The surface at stake is one patch of a small, strand-rich protein: the exposed faces of several strands, a glycine-containing loop beside them, and an alanine-rich helix near the chain's end. Much of it is greasy, with charged residues around it. The target is a DUF5666 domain-containing protein from an unclassified Acidobacteriota bacterium, and the binder is a 94-residue minibinder. No binding was measured for anything described here: structures and effects alike are computed predictions.

Target sequence: MLGEVVSVDPAGHTFTIKETVKGGEAKEVMFTFDEKGKVMVAGKPGRLEDLKAGDSVTVRYTEKDGNKVAQDLHVAKPAAAKAASK

Starting binder sequence: SEEEELILRKLAIVRKIAVADIIELNKDGKGKKAIEQAIEILEIAFPDKKINKRLARKARKEAKKIKPGDLKGFLNLLEKLLEDYRKEYIALLN

Predicted structure:
């Protein structure tokens, strides 16, 4: 799944994504971050807390008991990339 | 079409992530790892396993020819890979 971060609850190990979907209708999807999951920020290991609203993200996940459990996150840091381009 | 727009929007997200990955990892001479991560992201974003496998193999072959630390080389490879994805997946719509 691809989209943009809406919110992050690091204490609850959850986060919400606005999914990129056909027709432009935004769909919010909530994930539980797997305890053994990985966060990659600009290609390097990071933490769930590093996610910010508006970040572009790609999520690999599985479904367990009706919940979406995120196993891999790839995140862009738009603020750092924007600053570097100026 | 809505289908073409979706493909282009997905590629825009992949570009944002992959460019950041290349810039950061290339500082340590790990541009090839950044290309592997771009391939992984594209496989999450696009469902056709035959297309993905063929394009990944092509991208990996080209990445071996790029000197460690060649930022421009890896960014150019990424753009070729994204363009190949665009062409192949738009062709599936027809």
């Amino acid at each position: 799944m691809l989209g943009e971060v809406v919110s992050v609850d690091p204490a609850g190990h959850t986060f919400t994504i606005k999914e990129t979907v056909k027709g432009g209708e935004a769909k919010e999807v909530m994930f539980t971050f797997d305890e053994k999951g990985k966060v990659m920020v600009a290609g390097k290991p990071g933490r769930l807390e590093d996610l910010k609203a508006g970040d572009s993200v790609t999520v690999r996940y599985t479904e367990k008991d009706g919940n979406k459990v995120a196993q891999d996150l790839h995140v862009a840091k738009p603020a750092a990339a924007k600053a570097a381009s100026k | 079409s809505e289908e073409e727009e979706l493909i282009l929007r997905k590629l825009a997200i992949v570009r944002k992530i992959a460019v950041a990955d290349i810039i950061e990892l290339n500082k340590d001479g790990k541009g090839k790892k950044a290309i592997e991560q771009a391939i992984e992201i594209l496989e999450i974003a696009f469902p056709d396993k035959k297309i993905n496998k063929r394009l990944a193999r092509k991208a990996r072959k080209e990445a071996k020819k790029i000197k460690p630390g060649d930022l421009k080389g890896f960014l150019n490879l990424l753009e070729k890979l994204l363009e190949d994805y665009r062409k192949e997946y738009i062709a599936l719509l027809n």

In the starting model, the binder's first two helices made the contacts. Along helix 1, Leu6 and Arg9 lay near target Thr20, Ile13 near Leu2 and Thr20, and Ile17 over Ser56, Val57, His74 and Ala76. Asp21 hydrogen-bonded to the backbone of Gly43, while Glu24 and Asp28 paired with Lys44. On helix 2, Gln37 reached Gly43 and His74, Ile41 met Thr58 and His74, and Ile44 covered Arg60. Each mutant below was made from the template, meaning the best design so far.

Mutant 1: Ile41→Gln

This change, in the middle of binder helix 2, was computed to be favorable, and Gln41 entered the template. Ile41 had rested on target Thr58 and His74. Gln41 kept both contacts and added a hydrogen bond to Thr58. A likely reason is that a polar side chain suits these polar neighbors better than a purely greasy one.

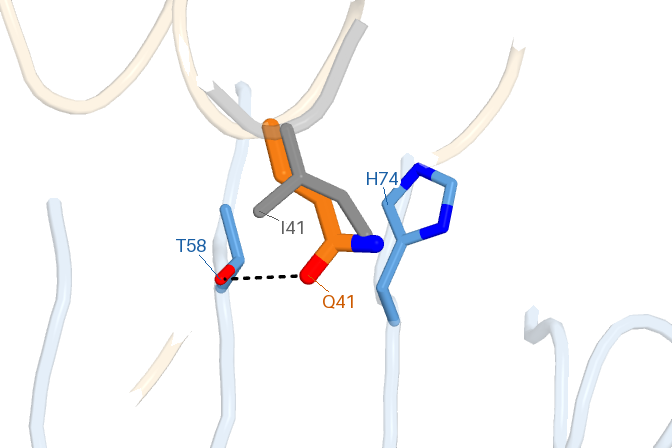
Ile41→Gln on the binder, with the old side chain gray, the new one orange, and target residues Thr58 and His74 blue. Here and below, any dashes link polar atoms that lie close in one sampled model; some don't hold up in repeat predictions, and the text doesn't count them.

Mutant 2: Val19→Ala and Ala20→Val

These neighboring changes on helix 1 were, together, computed to be favorable, and both were kept. Val19 had no steady target contact, and Ala19 only grazed Ala84. At position 20, alanine had skimmed the surface, whereas Val20 settled against target Ala42, Ala80 and Ala81. Glu24 lost its salt bridge with Lys44. The larger greasy side chain at 20 probably helped, though the pair was never separated.

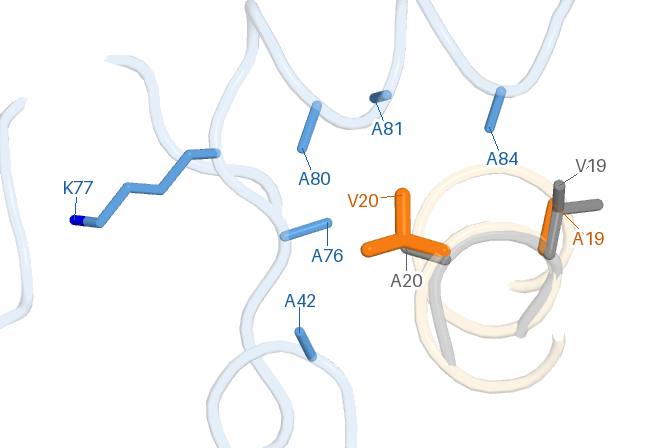
Val19→Ala and Ala20→Val on the binder, near target Ala42, Ala76, Lys77, Ala80, Ala81 and Ala84.

Mutant 3: Ile17→Val and Gln37→Asn

The pair was computed to be strongly unfavorable, so the template stood. Ile17, in helix 1, had touched target Ser56, Val57, His74, Val75 and Ala76; Val17 kept only His74 and Ala76. On helix 2, Asn37 lost the hydrogen bond to the Gly43 backbone that Gln37 had made. Both new side chains are shorter, which may explain the lost reach, but the blame can't be divided. New contacts from Glu40 to Arg60 and His74 did not make up for it.

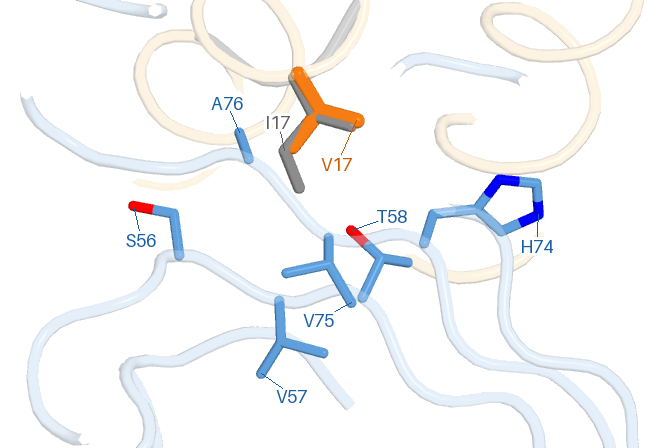
Ile17→Val on the binder, near target Ser56, Val57, Thr58, His74, Val75 and Ala76.

Mutant 4: Val20→Ile and Lys33→Ser

Together these changes were computed to be neutral, and neither was carried forward. Ile20 kept Val20's contacts with target Ala42, Ala80 and Ala81 and added Ala76. Lys33, on helix 2, had only brushed Gly43, and Ser33 had no steady contact. The extra greasy contact at 20 brought no visible gain, perhaps because valine already filled most of the space.

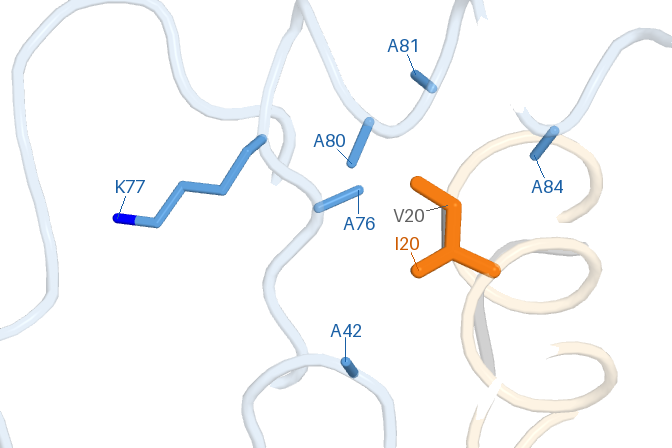
Val20→Ile on the binder, near target Ala42, Ala76, Lys77, Ala80, Ala81 and Ala84.

Mutant 5: Ile13→Phe and Val20→Glu

Both changes sat on helix 1, and the pair was computed to be unfavorable; the template was unchanged. Phe13 kept Leu2, lost Thr20, and gained target Gly3, Ser56 and Val57. Glu20 gave up Ala80 and Ala81 but formed a salt bridge with Lys82 and a hydrogen bond to the Lys77 backbone. One plausible cost is a charged group placed among alanines, although Phe13 may share the blame.

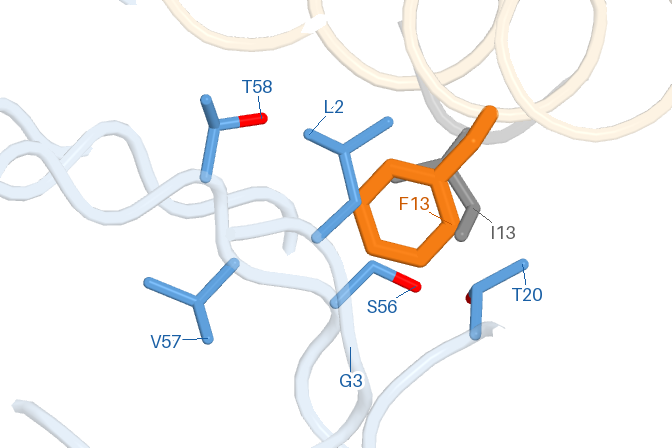
Ile13→Phe on the binder, near target Leu2, Gly3, Thr20, Ser56, Val57 and Thr58.

Mutant 6: Ile17→Leu

Made alone, this change was computed to be strongly unfavorable and was dropped. Leu17 still lay against target Ser56, Val75 and Ala76 but lost Val57 and His74. Leucine is as greasy as isoleucine and the same size, only branched differently, so side-chain shape appears to matter here.

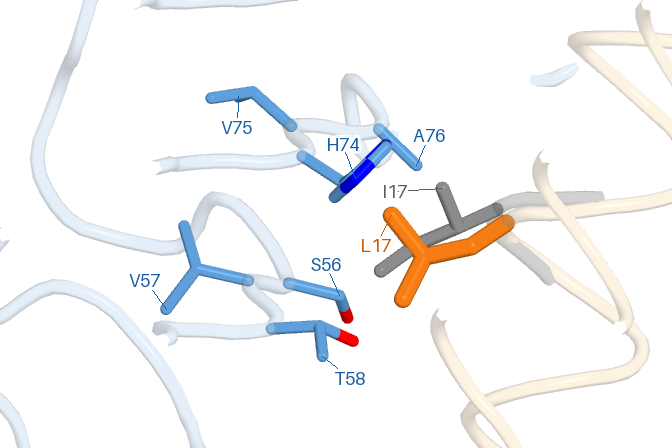
Ile17→Leu on the binder, near target Ser56, Val57, Thr58, His74, Val75 and Ala76.

Mutant 7: Lys16→Trp and Gln41→Leu

This pair was computed to be strongly unfavorable, and the template kept Lys16 and Gln41. Trp16, on helix 1, touched more of the target than Lys16 had, adding Ala76 and Pro78 to Ala81. Leu41 still met Thr58 and His74 but could not hydrogen-bond to Thr58. That lost polar contact may have contributed, as may the bulk of the tryptophan; the two were not tested apart.

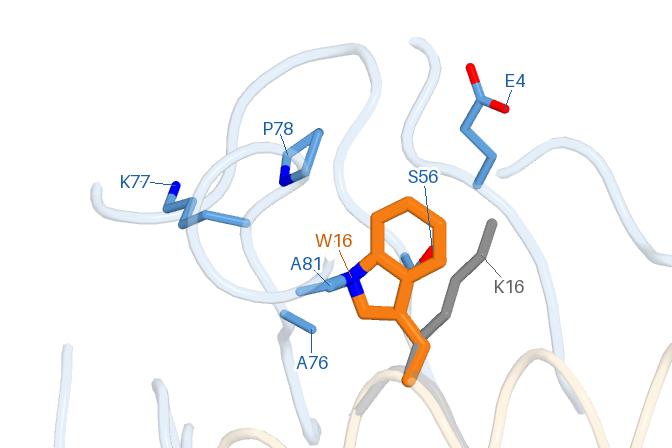
Lys16→Trp on the binder, near target Glu4, Ser56, Ala76, Lys77, Pro78 and Ala81.

Mutant 8: Lys16→Arg and Glu40→Gln

The combined effect was computed to be neutral, and the template stayed put. Arg16 kept Ala81 and gained a salt bridge with target Glu4. On helix 2, Glu40 had only skirted Arg60 and His74, and Gln40 merely grazed His74. With so little contact at 40 beforehand, removing its charge perhaps cost little.

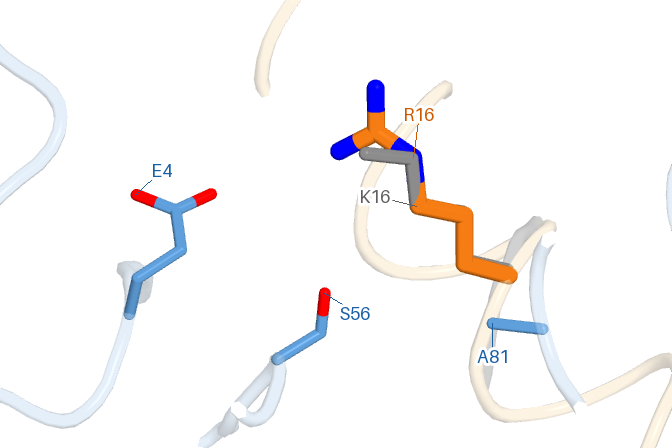
Lys16→Arg on the binder, near target Glu4, Ser56 and Ala81.

Mutant 9: Ile17→His and Ile23→Tyr

Also on helix 1, these two changes were computed to be strongly unfavorable as a pair and went no further. His17 gained a hydrogen bond to target Ser56 and kept Val57 and Ala76, but lost His74 and Val75. Tyr23 stayed on Ala84, as Ile23 had. A polar ring is probably a poor substitute for a greasy side chain at 17, though Tyr23 can't be cleared.

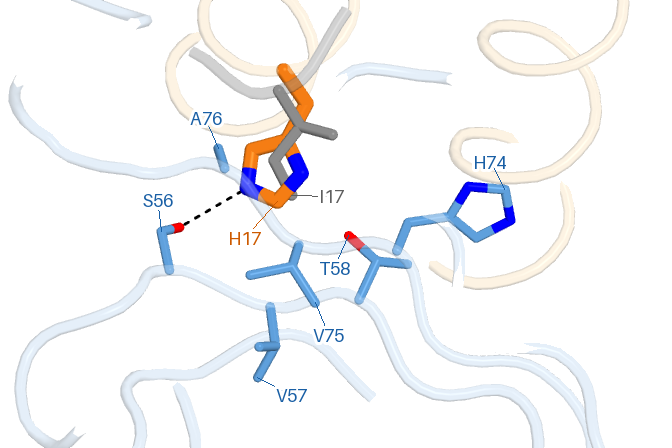
Ile17→His on the binder, near target Ser56, Val57, Thr58, His74, Val75 and Ala76.

Mutant 10: Glu2→Tyr and Glu40→Asp

The pair was computed to be favorable, and both changes joined the template. At the start of helix 1, Glu2 had rested on target Gly23, while Tyr2 lay against Lys22. On helix 2, Glu40's passing contacts gave way to an Asp40 salt bridge with Arg60 and a hydrogen bond to His74. The opposite charges of Asp40 and Arg60 offer a likely reason, but this mutant alone can't assign the credit.

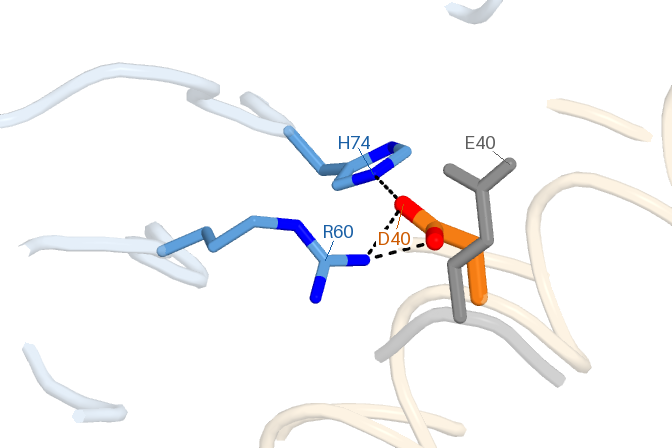
Glu40→Asp on the binder, near target Arg60 and His74.

Mutant 11: Asp40→Ser

This single change was computed to be strongly unfavorable, so Asp40 remained. Ser40 could still hydrogen-bond to target Arg60, but the salt bridge and the contacts with His74 were gone. Serine carries no charge to pair with arginine, which probably accounts for much of the loss.

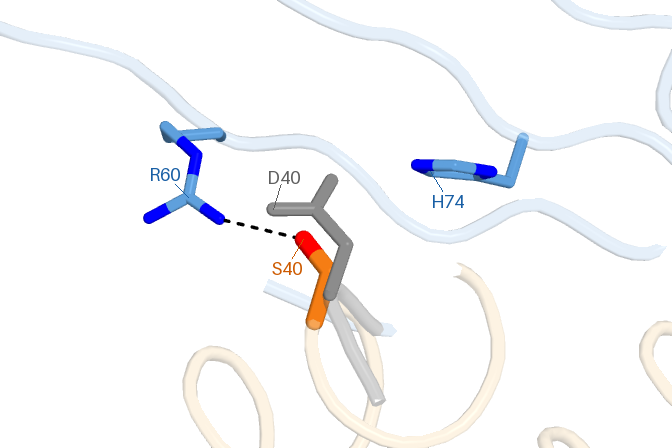
Asp40→Ser on the binder, near target Arg60 and His74.

Mutant 12: Ile13→Met

On helix 1, this change was computed to be neutral and was not adopted. Ile13 had lain on target Leu2; Met13 did the same and also reached Gly3. Both side chains are greasy and of similar bulk, which fits the lack of effect.

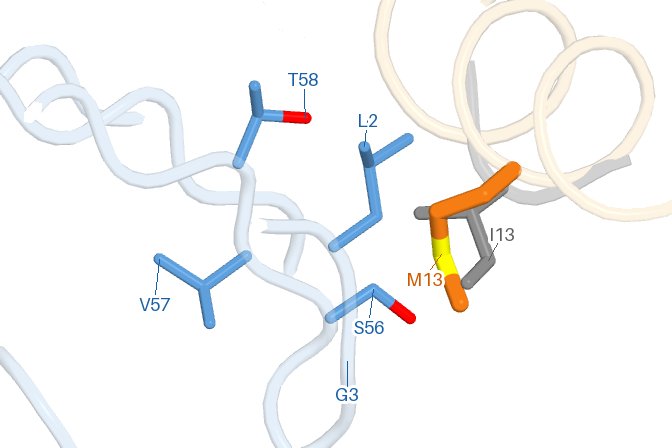
Ile13→Met on the binder, near target Leu2, Gly3, Ser56, Val57 and Thr58.

Mutant 13: Tyr2→Phe

Removing the tyrosine's hydroxyl was computed to be neutral, and Tyr2 stayed in the template. Phe2 kept target Lys22 and added Val21 and Gly23. The aromatic ring, common to both, seems to matter more than the hydroxyl.

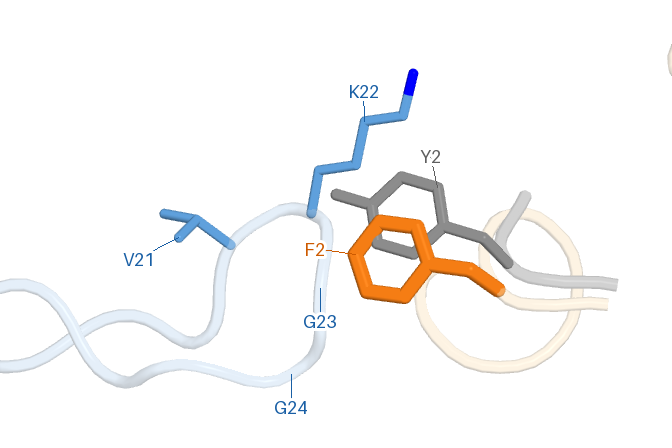
Tyr2→Phe on the binder, near target Val21, Lys22, Gly23 and Gly24.

Mutant 14: Tyr2→Trp and Val20→Met

Together these helix 1 changes were computed to be unfavorable, and both were set aside. Trp2 still lay on target Lys22. Val20 had touched Ala42, Ala76, Ala80 and Ala81, whereas Met20 just grazed Ala42. Methionine's long, unbranched chain may fit this alanine surface poorly, but Trp2 was not ruled out as a cause.

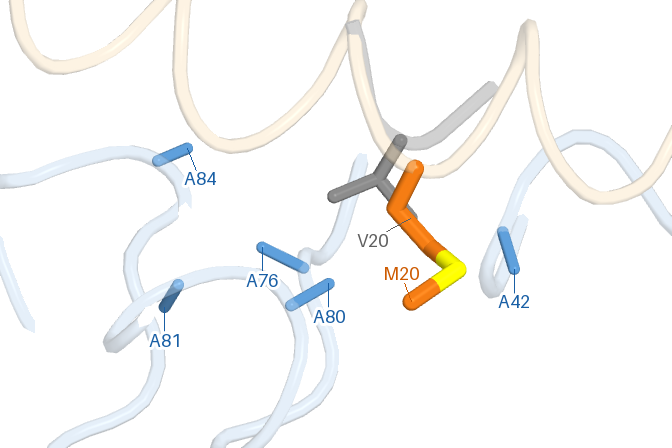
Val20→Met on the binder, near target Ala42, Ala76, Ala80, Ala81 and Ala84.

Mutant 15: Ile17→Trp

This change was computed to be strongly unfavorable, and Ile17 was retained. The model could not place Trp17 with confidence, so its contacts explain nothing directly. Tryptophan is much larger than isoleucine, and lack of room is a reasonable guess.

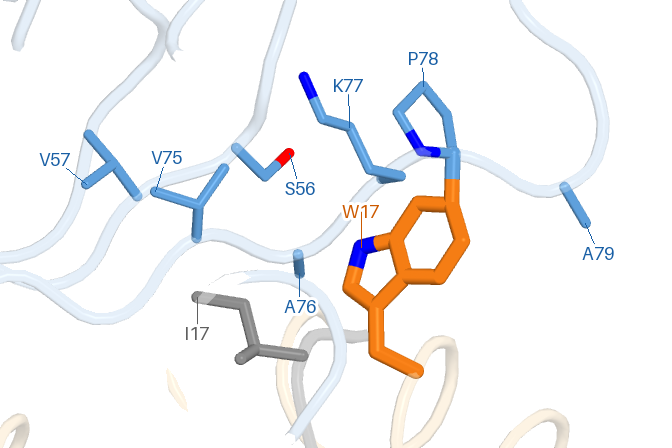
Ile17→Trp on the binder, near target Ser56, Val57, Val75, Ala76, Lys77, Pro78 and Ala79.

Mutant 16: Lys33→Gln

On helix 2, this change was computed to be neutral, leaving the template as it was. Lys33 had only brushed target Gly43, and Gln33 made no steady contact. A side chain that does so little at the interface can probably be swapped freely.

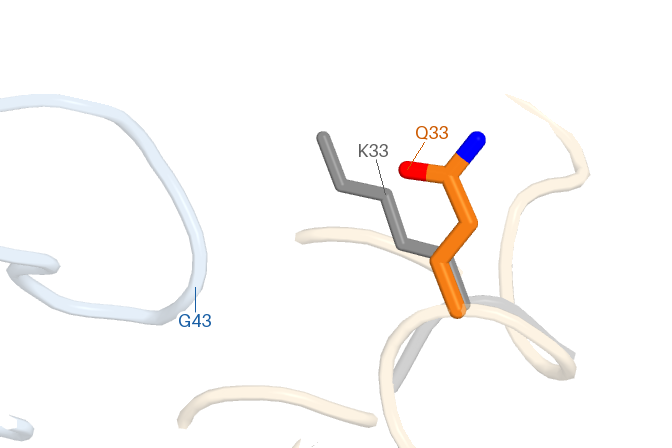
Lys33→Gln on the binder, near target Gly43.

Mutant 17: Glu24→Asp and Ile44→Val

The pair was computed to be strongly unfavorable, and neither change was kept. Asp24, on helix 1, held Ala42 and gained a salt bridge with target Lys44. On helix 2, Val44 kept Thr58 and Arg60 but lost Val59. Valine's smaller size may explain that lost contact, though the size of the penalty is not obvious from the contacts, and the two changes were not separated.

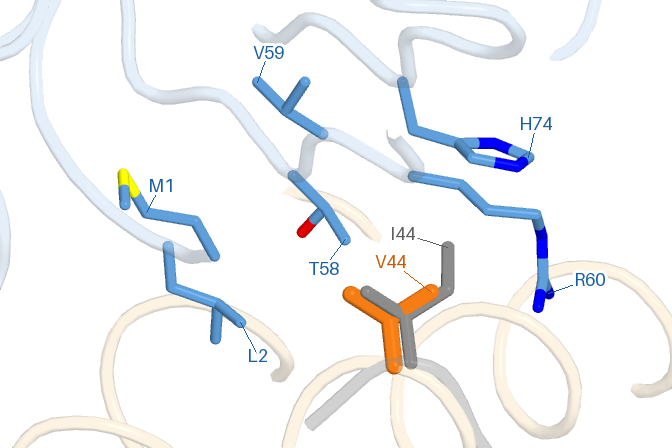
Ile44→Val on the binder, near target Met1, Leu2, Thr58, Val59, Arg60 and His74.

The best design

The best design was the template set by mutant 10. It carried five changes from the start, Glu2→Tyr, Val19→Ala, Ala20→Val, Glu40→Asp and Ile41→Gln, and was computed to be strongly favorable relative to it.

Final binder sequence: SYEEELILRKLAIVRKIAAVDIIELNKDGKGKKAIEQAIDQLEIAFPDKKINKRLARKARKEAKKIKPGDLKGFLNLLEKLLEDYRKEYIALLN

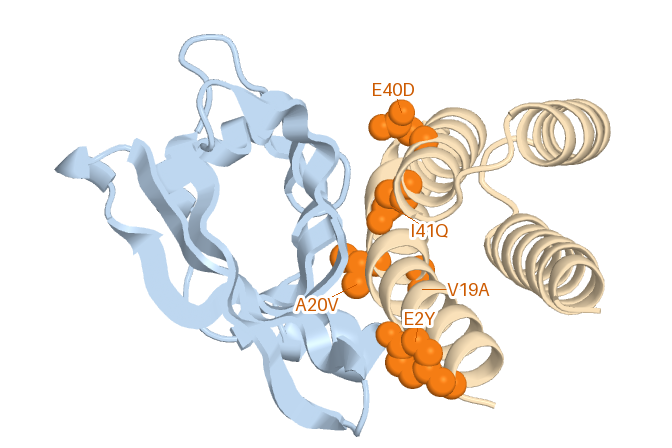
The whole final complex, with the target pale blue, the binder pale orange, and side chains that differ from the start shown as orange spheres.

What this surface asks of a binder

The predictions favor isoleucine at binder position 17, against target Ser56, Val57, His74 and Ala76. Leucine and tryptophan each failed there alone, and valine and histidine failed in pairs, so this is the position to leave alone. Position 20, facing the target's alanines, favors a compact, branched, greasy side chain: valine or isoleucine. Glutamate and methionine fared worse, though always with a partner change.

On helix 2, the predictions favor aspartate at 40, where it can pair with target Arg60, and glutamine at 41, where it can hydrogen-bond to Thr58. Keeping Gln37 near Gly43 and Ile44 over Thr58, Val59 and Arg60 looks prudent, but each was tested only alongside another change.

Other positions are more forgiving. Position 13 accepts isoleucine or methionine, position 2 accepts tyrosine or phenylalanine, and position 33 hardly matters. What to avoid is trading a good fit for more contact: Trp16 and Phe13 both touched more of the target, yet the mutants carrying them were predicted to be worse.